Designing a minibinder for a VapC family toxin

The target is a type II toxin-antitoxin system VapC family toxin from Cyanophyceae.

Target sequence: MSYVTTWCVITEACHILLKRTGTNAQQTFIHSLEIGAFEVFDLKVQDGKRISELMNQYSSLPMDLADASLIILAEHLGHGRILSVPAIKINHSVKRQKEE

Starting binder: MSLADKFLERYEELVRRARKPGAPISLEKLKTGAYGQMIIFMAYSEKRFRRRLSKIFDEYFDKIAATDDEEEIERLFREALRRMEEVIERGRRQ

Predicted complex (target, then binder):
């Protein structure tokens, strides 16, 4: 089973690691992708409109870019069994938003 | 297999792939691997749980940072994932 995330989430992880432990940890984390820590999904420019809509609809959370990117990934996987790999699909609000 | 079990299995596999015969693996790499997996685990969870998960992350980040023992790093990482998963499972039942 593939563990898939997005570059937005990876960027957030890098930010946390850089702030808390320094550049070596950030570099080590990025290098781990080469040995298969995660498969990384690329967003497209065309996703920007959908991302903005999501951020607006969930502004009270709020929804950040990393959150929105995982919803885009879930939509890309075609509603796949997110529950079997990550908890992305469990968010009930995501399901209602998608059905608009 | 639970989400925590999947992340633990991935961590163990990554450690195995990074290990070289006859040379100890860097504690920095082990700690960073654990931190990275916990961060991704939290990103995959529902937003409503993230404040509670973040508190668990902060606690175990400090504990892992303070240790110099490979087995203790893995034990703390496993414990952190179990506590995070318990938050999620308890929240979904309600």
């Amino acid at each position: 089973m593939s563990y898939v995330t997005t570059w937005c989430v990876i960027t957030e992880a890098c930010h946390i690691l850089l702030k808390r432990t320094g550049t070596n940890a950030q570099q080590t984390f990025i290098h781990s992708l080469e040995i298969g820590a995660f498969e990384v999904f690329d967003l497209k420019v065309q996703d920007g409109k959908r991302i903005s809509e999501l951020m607006n609809q969930y502004s009270s959370l709020p929804m950040d870019l990393a959150d929105a990117s995982l919803i885009i990934l879930a939509e890309h996987l075609g509603h796949g069994r997110i529950l079997s790999v990550p908890a992305i699909k469990i968010n009930h609000s995501v399901k209602r938003q998608k059905e608009e | 297999m639970s989400l925590a079990d999947k992340f633990l299995e991935r961590y163990e596999e990554l450690v195995r792939r990074a290990r070289k015969p006859g040379a100890p693996i860097s504690l920095e790499k082990l700690k960073t691997g654990a931190y990275g997996q916990m961060i991704i685990f939290m990103a995959y969870s529902e937003k409503r749980f993230r404040r509670r998960l973040s508190k668990i992350f902060d606690e175990y980040f400090d504990k892992i940072a303070a240790t110099d023992d490979e087995e203790e790093i893995e034990r703390l990482f496993r414990e952190a994932l179990r506590r995070m998963e318990e938050v999620i499972e308890r929240g979904r039942r309600q």

All structures and effects described here are computed predictions, not laboratory measurements.

1. Q: Does mutating the binder from Y to F at position 44 and K to M at position 47 do anything to binding at all? A: Not really, the pair is predicted to be neutral. On helix 2, F44 still rests against the target's T5 and L70 and reaches P86, but gives up tyrosine's hydrogen bonds to the V4 and T5 backbone. On helix 3, M47 trades a salt bridge with target D67 and a hydrogen bond to the P62 backbone for packing against target L61, M63 and D67. New packing may offset the lost polar bonds. The starting design remains the current lead.

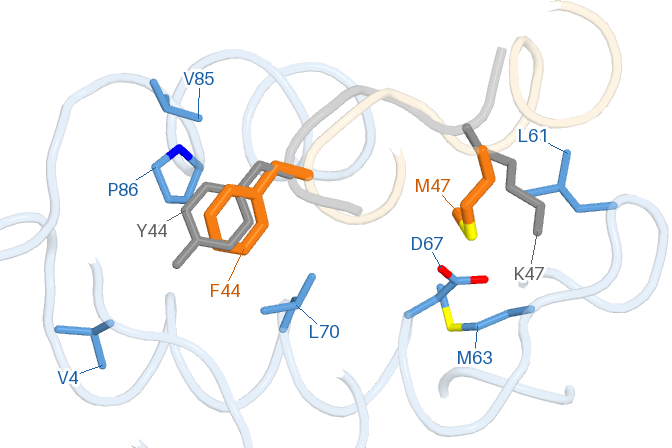
Y to F at position 44 and K to M at position 47, near target V4, L61, M63, D67, L70 and P86, with old side chains gray, new ones orange and target residues blue. In every panel, a dashed line is a polar contact in that particular model; some don't hold up in repeat predictions, and the text doesn't count them.

2. Q: True or false: F to R at position 61 makes this a weaker binder of the toxin. A: True, it is predicted to become weaker. F61, on binder helix 3, lies against the target's R20 and T21. The candidate cannot be placed reliably, so its contacts are unknown, but replacing a nonpolar ring with a positive charge beside a target arginine is a plausible cause.

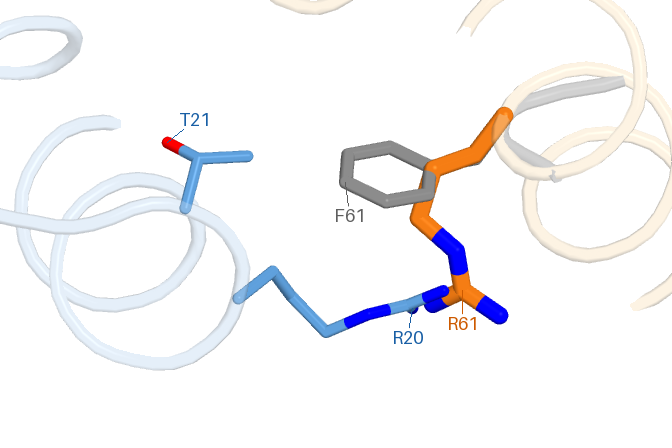
F to R at position 61, laid onto the earlier design's pose beside target R20 and T21.

3. Q: Would a candidate with T to M at position 32, A to V at 43, S to I at 45 and K to Y at 47 be preferred over the current lead? A: No, the current lead is predicted to bind far better. On binder helix 2, T32 nestles against target A25, T28 and F29, and A43 against V9. Binder S45, in a loop, has no lasting contact, while K47 pairs with target D67. Larger side chains could crowd the interface, and tyrosine cannot form that salt bridge. With no dependable model of this complex, though, no single mutation can be blamed.

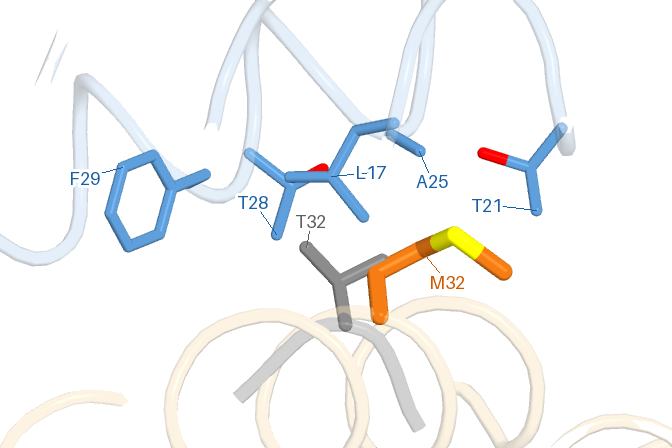
T to M at position 32, with target L17, T21, A25, T28 and F29.

4. Q: How would R to Q at position 17 and G to I at position 36 change the interaction? A: They are predicted to weaken it greatly. R17, on binder helix 1, lies along target I35 and hydrogen bonds to its backbone. The binder's G36, on helix 2, just grazes target F29. The candidate's placement is uncertain. Glutamine may be too short to replace arginine, or isoleucine too bulky for glycine's space, and this pairing cannot separate the two.

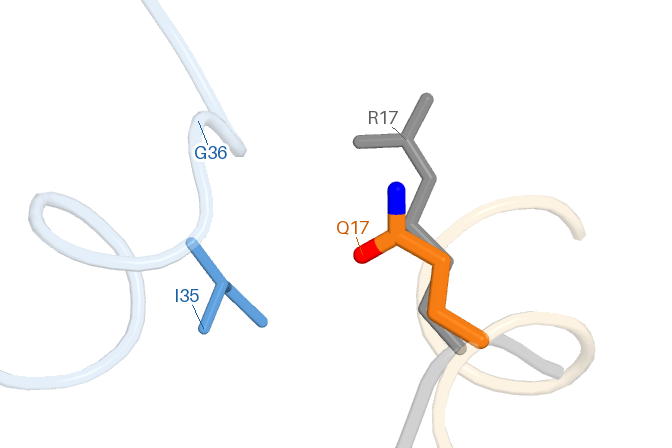
R to Q at position 17, with target I35 and G36.

5. Q: What happens to binding when the binder carries Y to R at position 35 and E to A at position 46? A: Predicted binding deteriorates. The binder's Y35, on helix 2, covers target L17, while its loop residue E46 has no consistent partner. No trustworthy pose emerges. Arginine is probably a poorer neighbour for leucine than an aromatic ring is, although losing the glutamate may also matter.

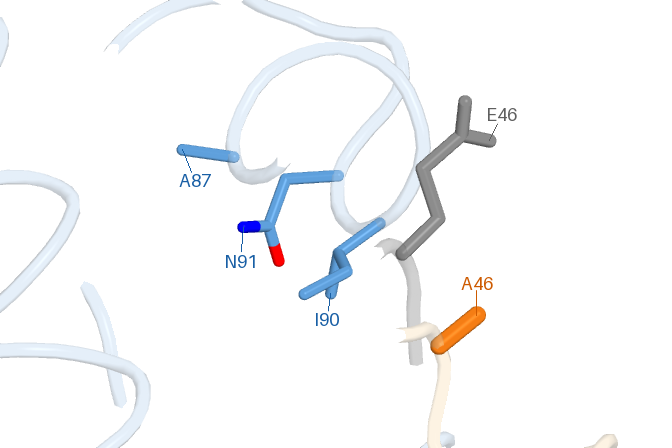
E to A at position 46, with target A87, I90 and N91.

6. Q: Does combining K to F at position 6 with F to H at position 57 do anything to binding? A: Yes, it is predicted to weaken it. K6, on binder helix 1, leans on target Y3, and F57, on helix 3, only brushes target I16 and R20. The candidate finds no convincing position on the target, and these modest contacts do not explain the loss.

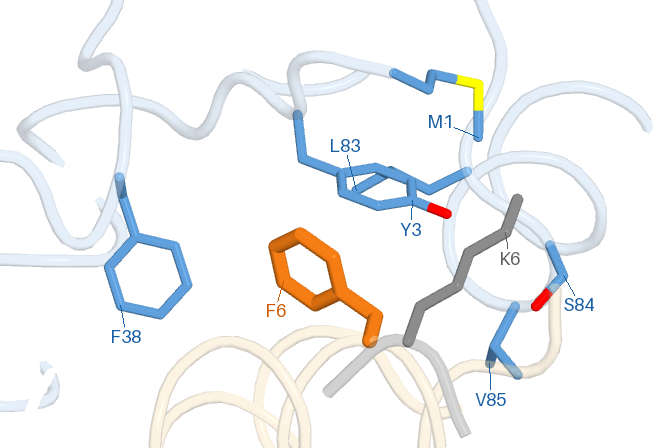
K to F at position 6, with target Y3, F38, L83 and their neighbours.

7. Q: True or false: K to M at position 29 makes this a weaker binder. A: False, it is predicted to become a much stronger one. From binder helix 2, K29 touches only target T28, whereas M29 spreads across T28, H31, S32 and I35. A flexible, uncharged side chain seems to suit this face of the target helix, since it can be covered without the cost of burying a charge. Binder helix 1 gains contacts too: R10 with target F38, L14 with S32 and R17 with G36. This candidate becomes the current lead.

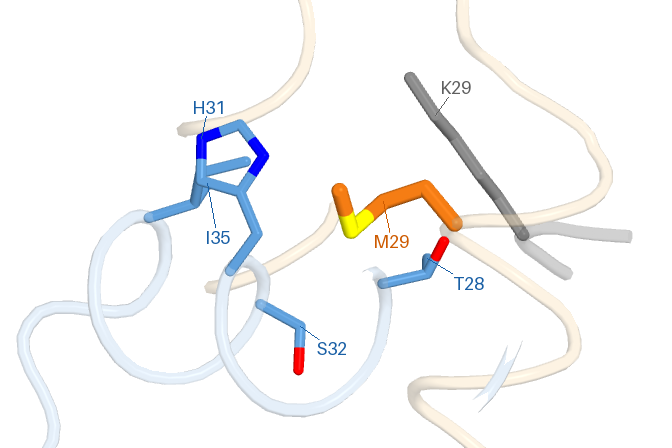
K to M at position 29, with target T28, H31, S32 and I35.

8. Q: Would K to M at position 6, R to W at 10, Y to V at 44 and D to E at 58 give a candidate preferred over the current lead? A: No, the current lead is predicted to bind better. On binder helix 1, residue 6 switches from target L83 to Y3, and residue 10 leaves V4 for Y3 and L33 while staying on F38. V44 still touches target L70 but loses P86 and the hydrogen bond to the V4 backbone. E58, on helix 3, preserves the salt bridge with target R20. The binder shifts, pulling its I40 off target T5 and its A43 off V9. That loosening of helix 2 may outweigh the new packing, but no one mutation can be tied to it.

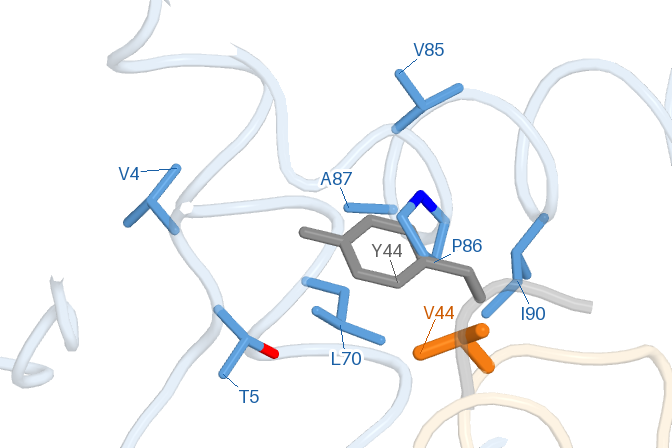
Y to V at position 44, with target V4, T5, L70, P86 and their neighbours.

9. Q: How would R to N at position 10 and Y to N at position 44 change the interaction? A: They are predicted to strengthen it. Binder N10 leaves target V4 and F38, touches Y3 and hydrogen bonds to the A37 backbone, a natural role for a short amide. N44 loses tyrosine's bond to the V4 backbone and merely skims target L70, S84 and P86. Binder K6 and E9 now engage target Y3, and binder F7 meets F38, although R17 slips off G36. Smaller side chains may let helix 1 settle more favorably, but the credit belongs to the pair. Both are carried into the new current lead.

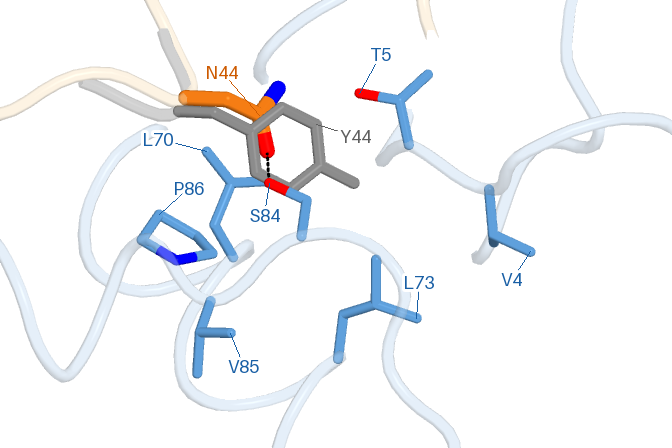
Y to N at position 44, with target V4, T5, L70, S84 and P86.

10. Q: What happens to binding when the binder carries T to I at position 32? A: Predicted binding deteriorates sharply. Isoleucine meets the same target residues as threonine: A25, T28 and F29. Elsewhere, binder L3 picks up target V85, but binder E28 loses target T28 and A43 loses V9. The site may be too tight for a larger side chain, which would also fit the earlier candidate with methionine here.

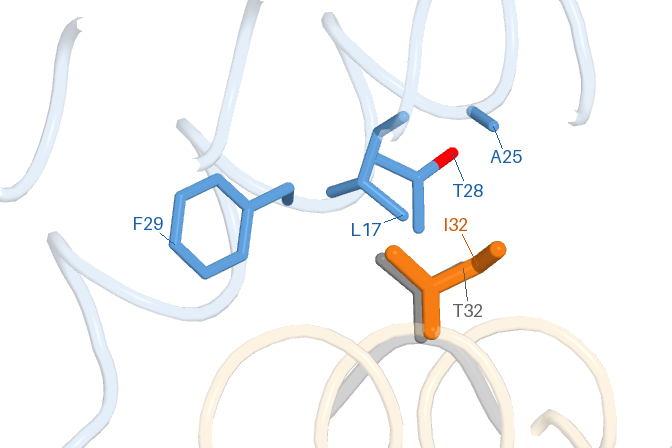
T to I at position 32, with target L17, A25, T28 and F29.

11. Q: Does L to A at position 14 do anything to binding at all? A: Yes, it is predicted to weaken it greatly. From binder helix 1, leucine spans target S32, I35 and A37, while alanine reaches only A37. Binder R17 also loses its hydrogen bond to the I35 backbone, and binder E28 and M29 lose target T28 and H31, respectively. Leucine's nonpolar bulk appears to fill this patch and steady the contacts around it.

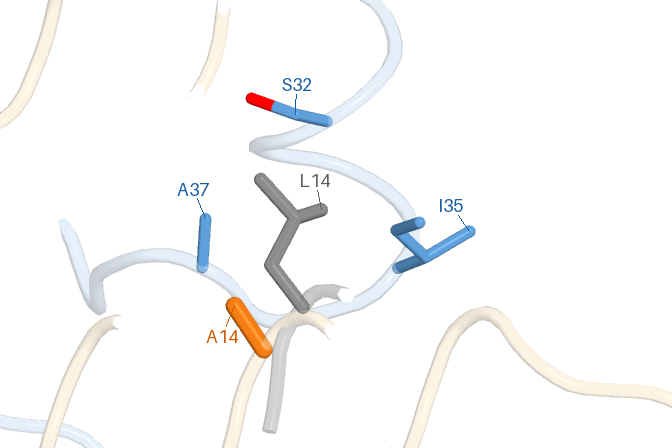
L to A at position 14, with target S32, I35 and A37.

12. Q: True or false: F to Y at position 7 makes this a weaker binder. A: True, the prediction is for weaker binding. F7, on binder helix 1, sits against target F38. Tyrosine contacts target L83 instead, and binder T32 loses target A25. The added hydroxyl may be hard to accommodate in the ring's original position.

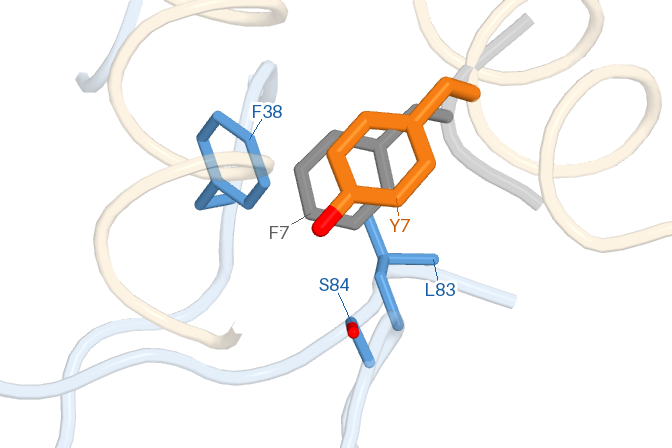
F to Y at position 7, with target F38, L83 and S84.

13. Q: Would a candidate with F to A at position 7, E to H at 9, D to T at 58 and F to L at 61 be preferred over the current lead? A: Yes, it is predicted to bind better. Binder A7 and H9 give up their predecessors' contacts with target F38 and Y3. On helix 3, T58 replaces the salt bridge to target R20 with a hydrogen bond, and binder L61 keeps target T21 but not R20. The binder repositions: K6 and N10 leave target Y3, and N10 loses its bond to A37. In exchange, binder N10 and L14 meet target F38, and R17 hydrogen bonds to the target's G36 backbone. Removing the ring at position 7 may make room for this arrangement, though no mutation is tested alone. All four enter the current lead.

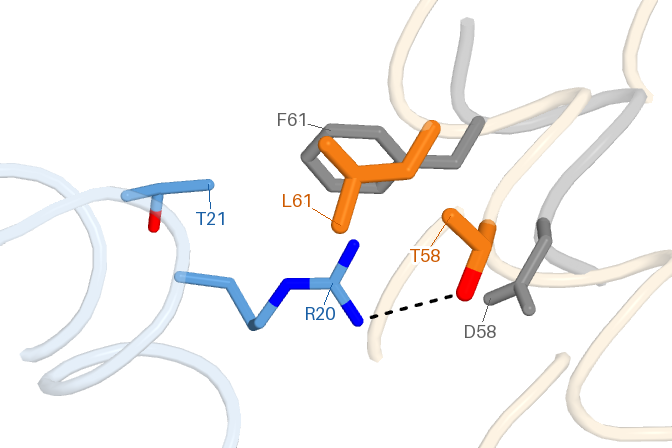
F to L at position 61 and D to T at position 58, with target R20 and T21.

14. Q: How would K to R at position 6 and E to Q at position 28 change the interaction? A: They are predicted to leave its strength about the same. Neither lysine nor arginine at binder position 6 holds on to the target. On helix 2, glutamine touches target T28 just as glutamate does, suggesting that this contact needs no charge. The pose moves, with binder E46 gaining target K89 and M29 losing H31. The current lead stays.

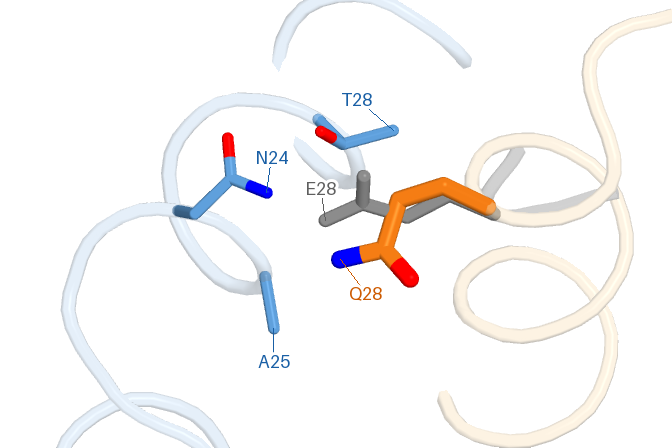
E to Q at position 28, with target N24, A25 and T28.

15. Q: What happens to binding when the binder carries I to S at position 39? A: Predicted binding falls steeply. From binder helix 2, serine still faces target A13, I16 and L17, but a small polar side chain probably fills this hydrophobic patch poorly. The binder shifts, with L14 leaving target S32 and F38, and R17 leaving A37. New contacts from binder K6 to target Y3, I82 and L83 do not appear to compensate.

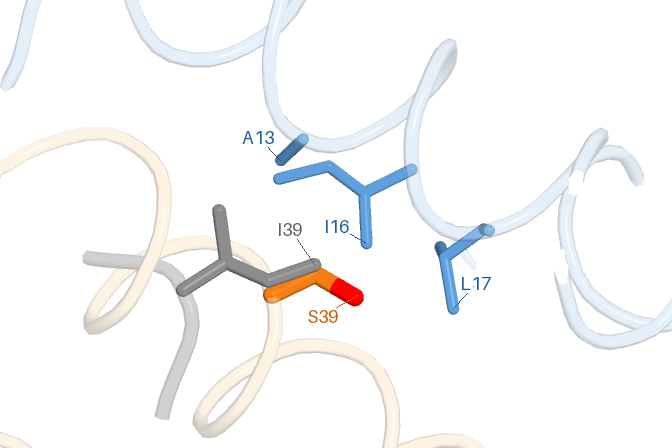
I to S at position 39, with target A13, I16 and L17.

16. Q: Does G to L at position 33 do anything to binding at all? A: Yes, it is predicted to weaken it severely. This glycine on binder helix 2 has no stable target contact, and leucine makes only a glancing one with target S32. Yet the binder is displaced: N10 and L14 lose target F38, and L14 loses S32. In their place, binder L14 meets target A37, R17 bonds to the I35 backbone and I40 meets F38. Glycine's value may lie in the space it leaves for close packing.

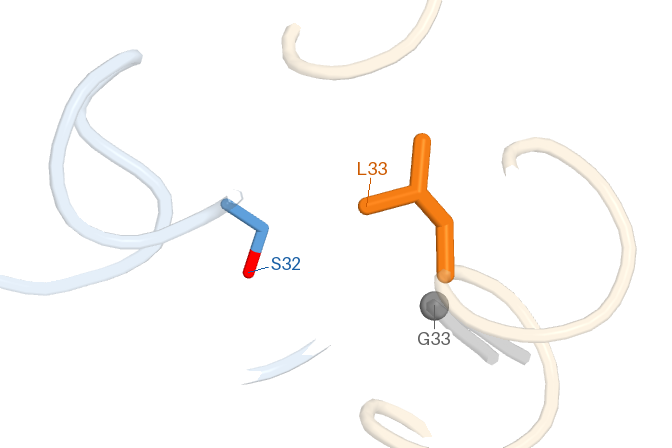
G to L at position 33, with target S32.

The best design overall is candidate 13, which has a confidently modelled interface and is predicted to bind far better than the start. It carries F to A at position 7, E to H at 9, R to N at 10, K to M at 29, Y to N at 44, D to T at 58 and F to L at 61.

Final binder: MSLADKALHNYEELVRRARKPGAPISLEMLKTGAYGQMIIFMANSEKRFRRRLSKIFTEYLDKIAATDDEEEIERLFREALRRMEEVIERGRRQ

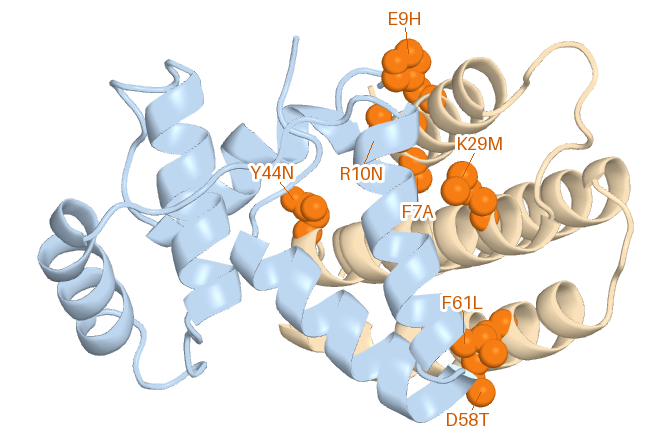
The whole final complex, with the target pale blue, the binder pale orange and side chains that differ from the start as orange spheres.

So what does this target want? The predictions favor nonpolar side chains at three binder positions: methionine at 29 along target T28, H31, S32 and I35; leucine at 14 against S32, I35 and F38; and isoleucine at 39 on A13, I16 and L17. They also favor keeping threonine at 32 and glycine at 33, where space seems scarce. Binder R17, Y35 and G36 look worth retaining, though each is changed only alongside another mutation.

Around this core, the best model pairs binder K47 with target D64 and D67, R50 with D67, and E46 with R96, although the charge at 47 may be replaceable. Near target R20 and T21, it uses a hydrogen-bonding threonine at binder position 58 and a nonpolar leucine at 61. Smaller residues at 7, 10 and 44 are favored in the combinations carried forward. The predictions argue against added bulk at 32 or 33, shrinking 14 or 39, tyrosine at 7, and arginine at 61, beside the target's own R20.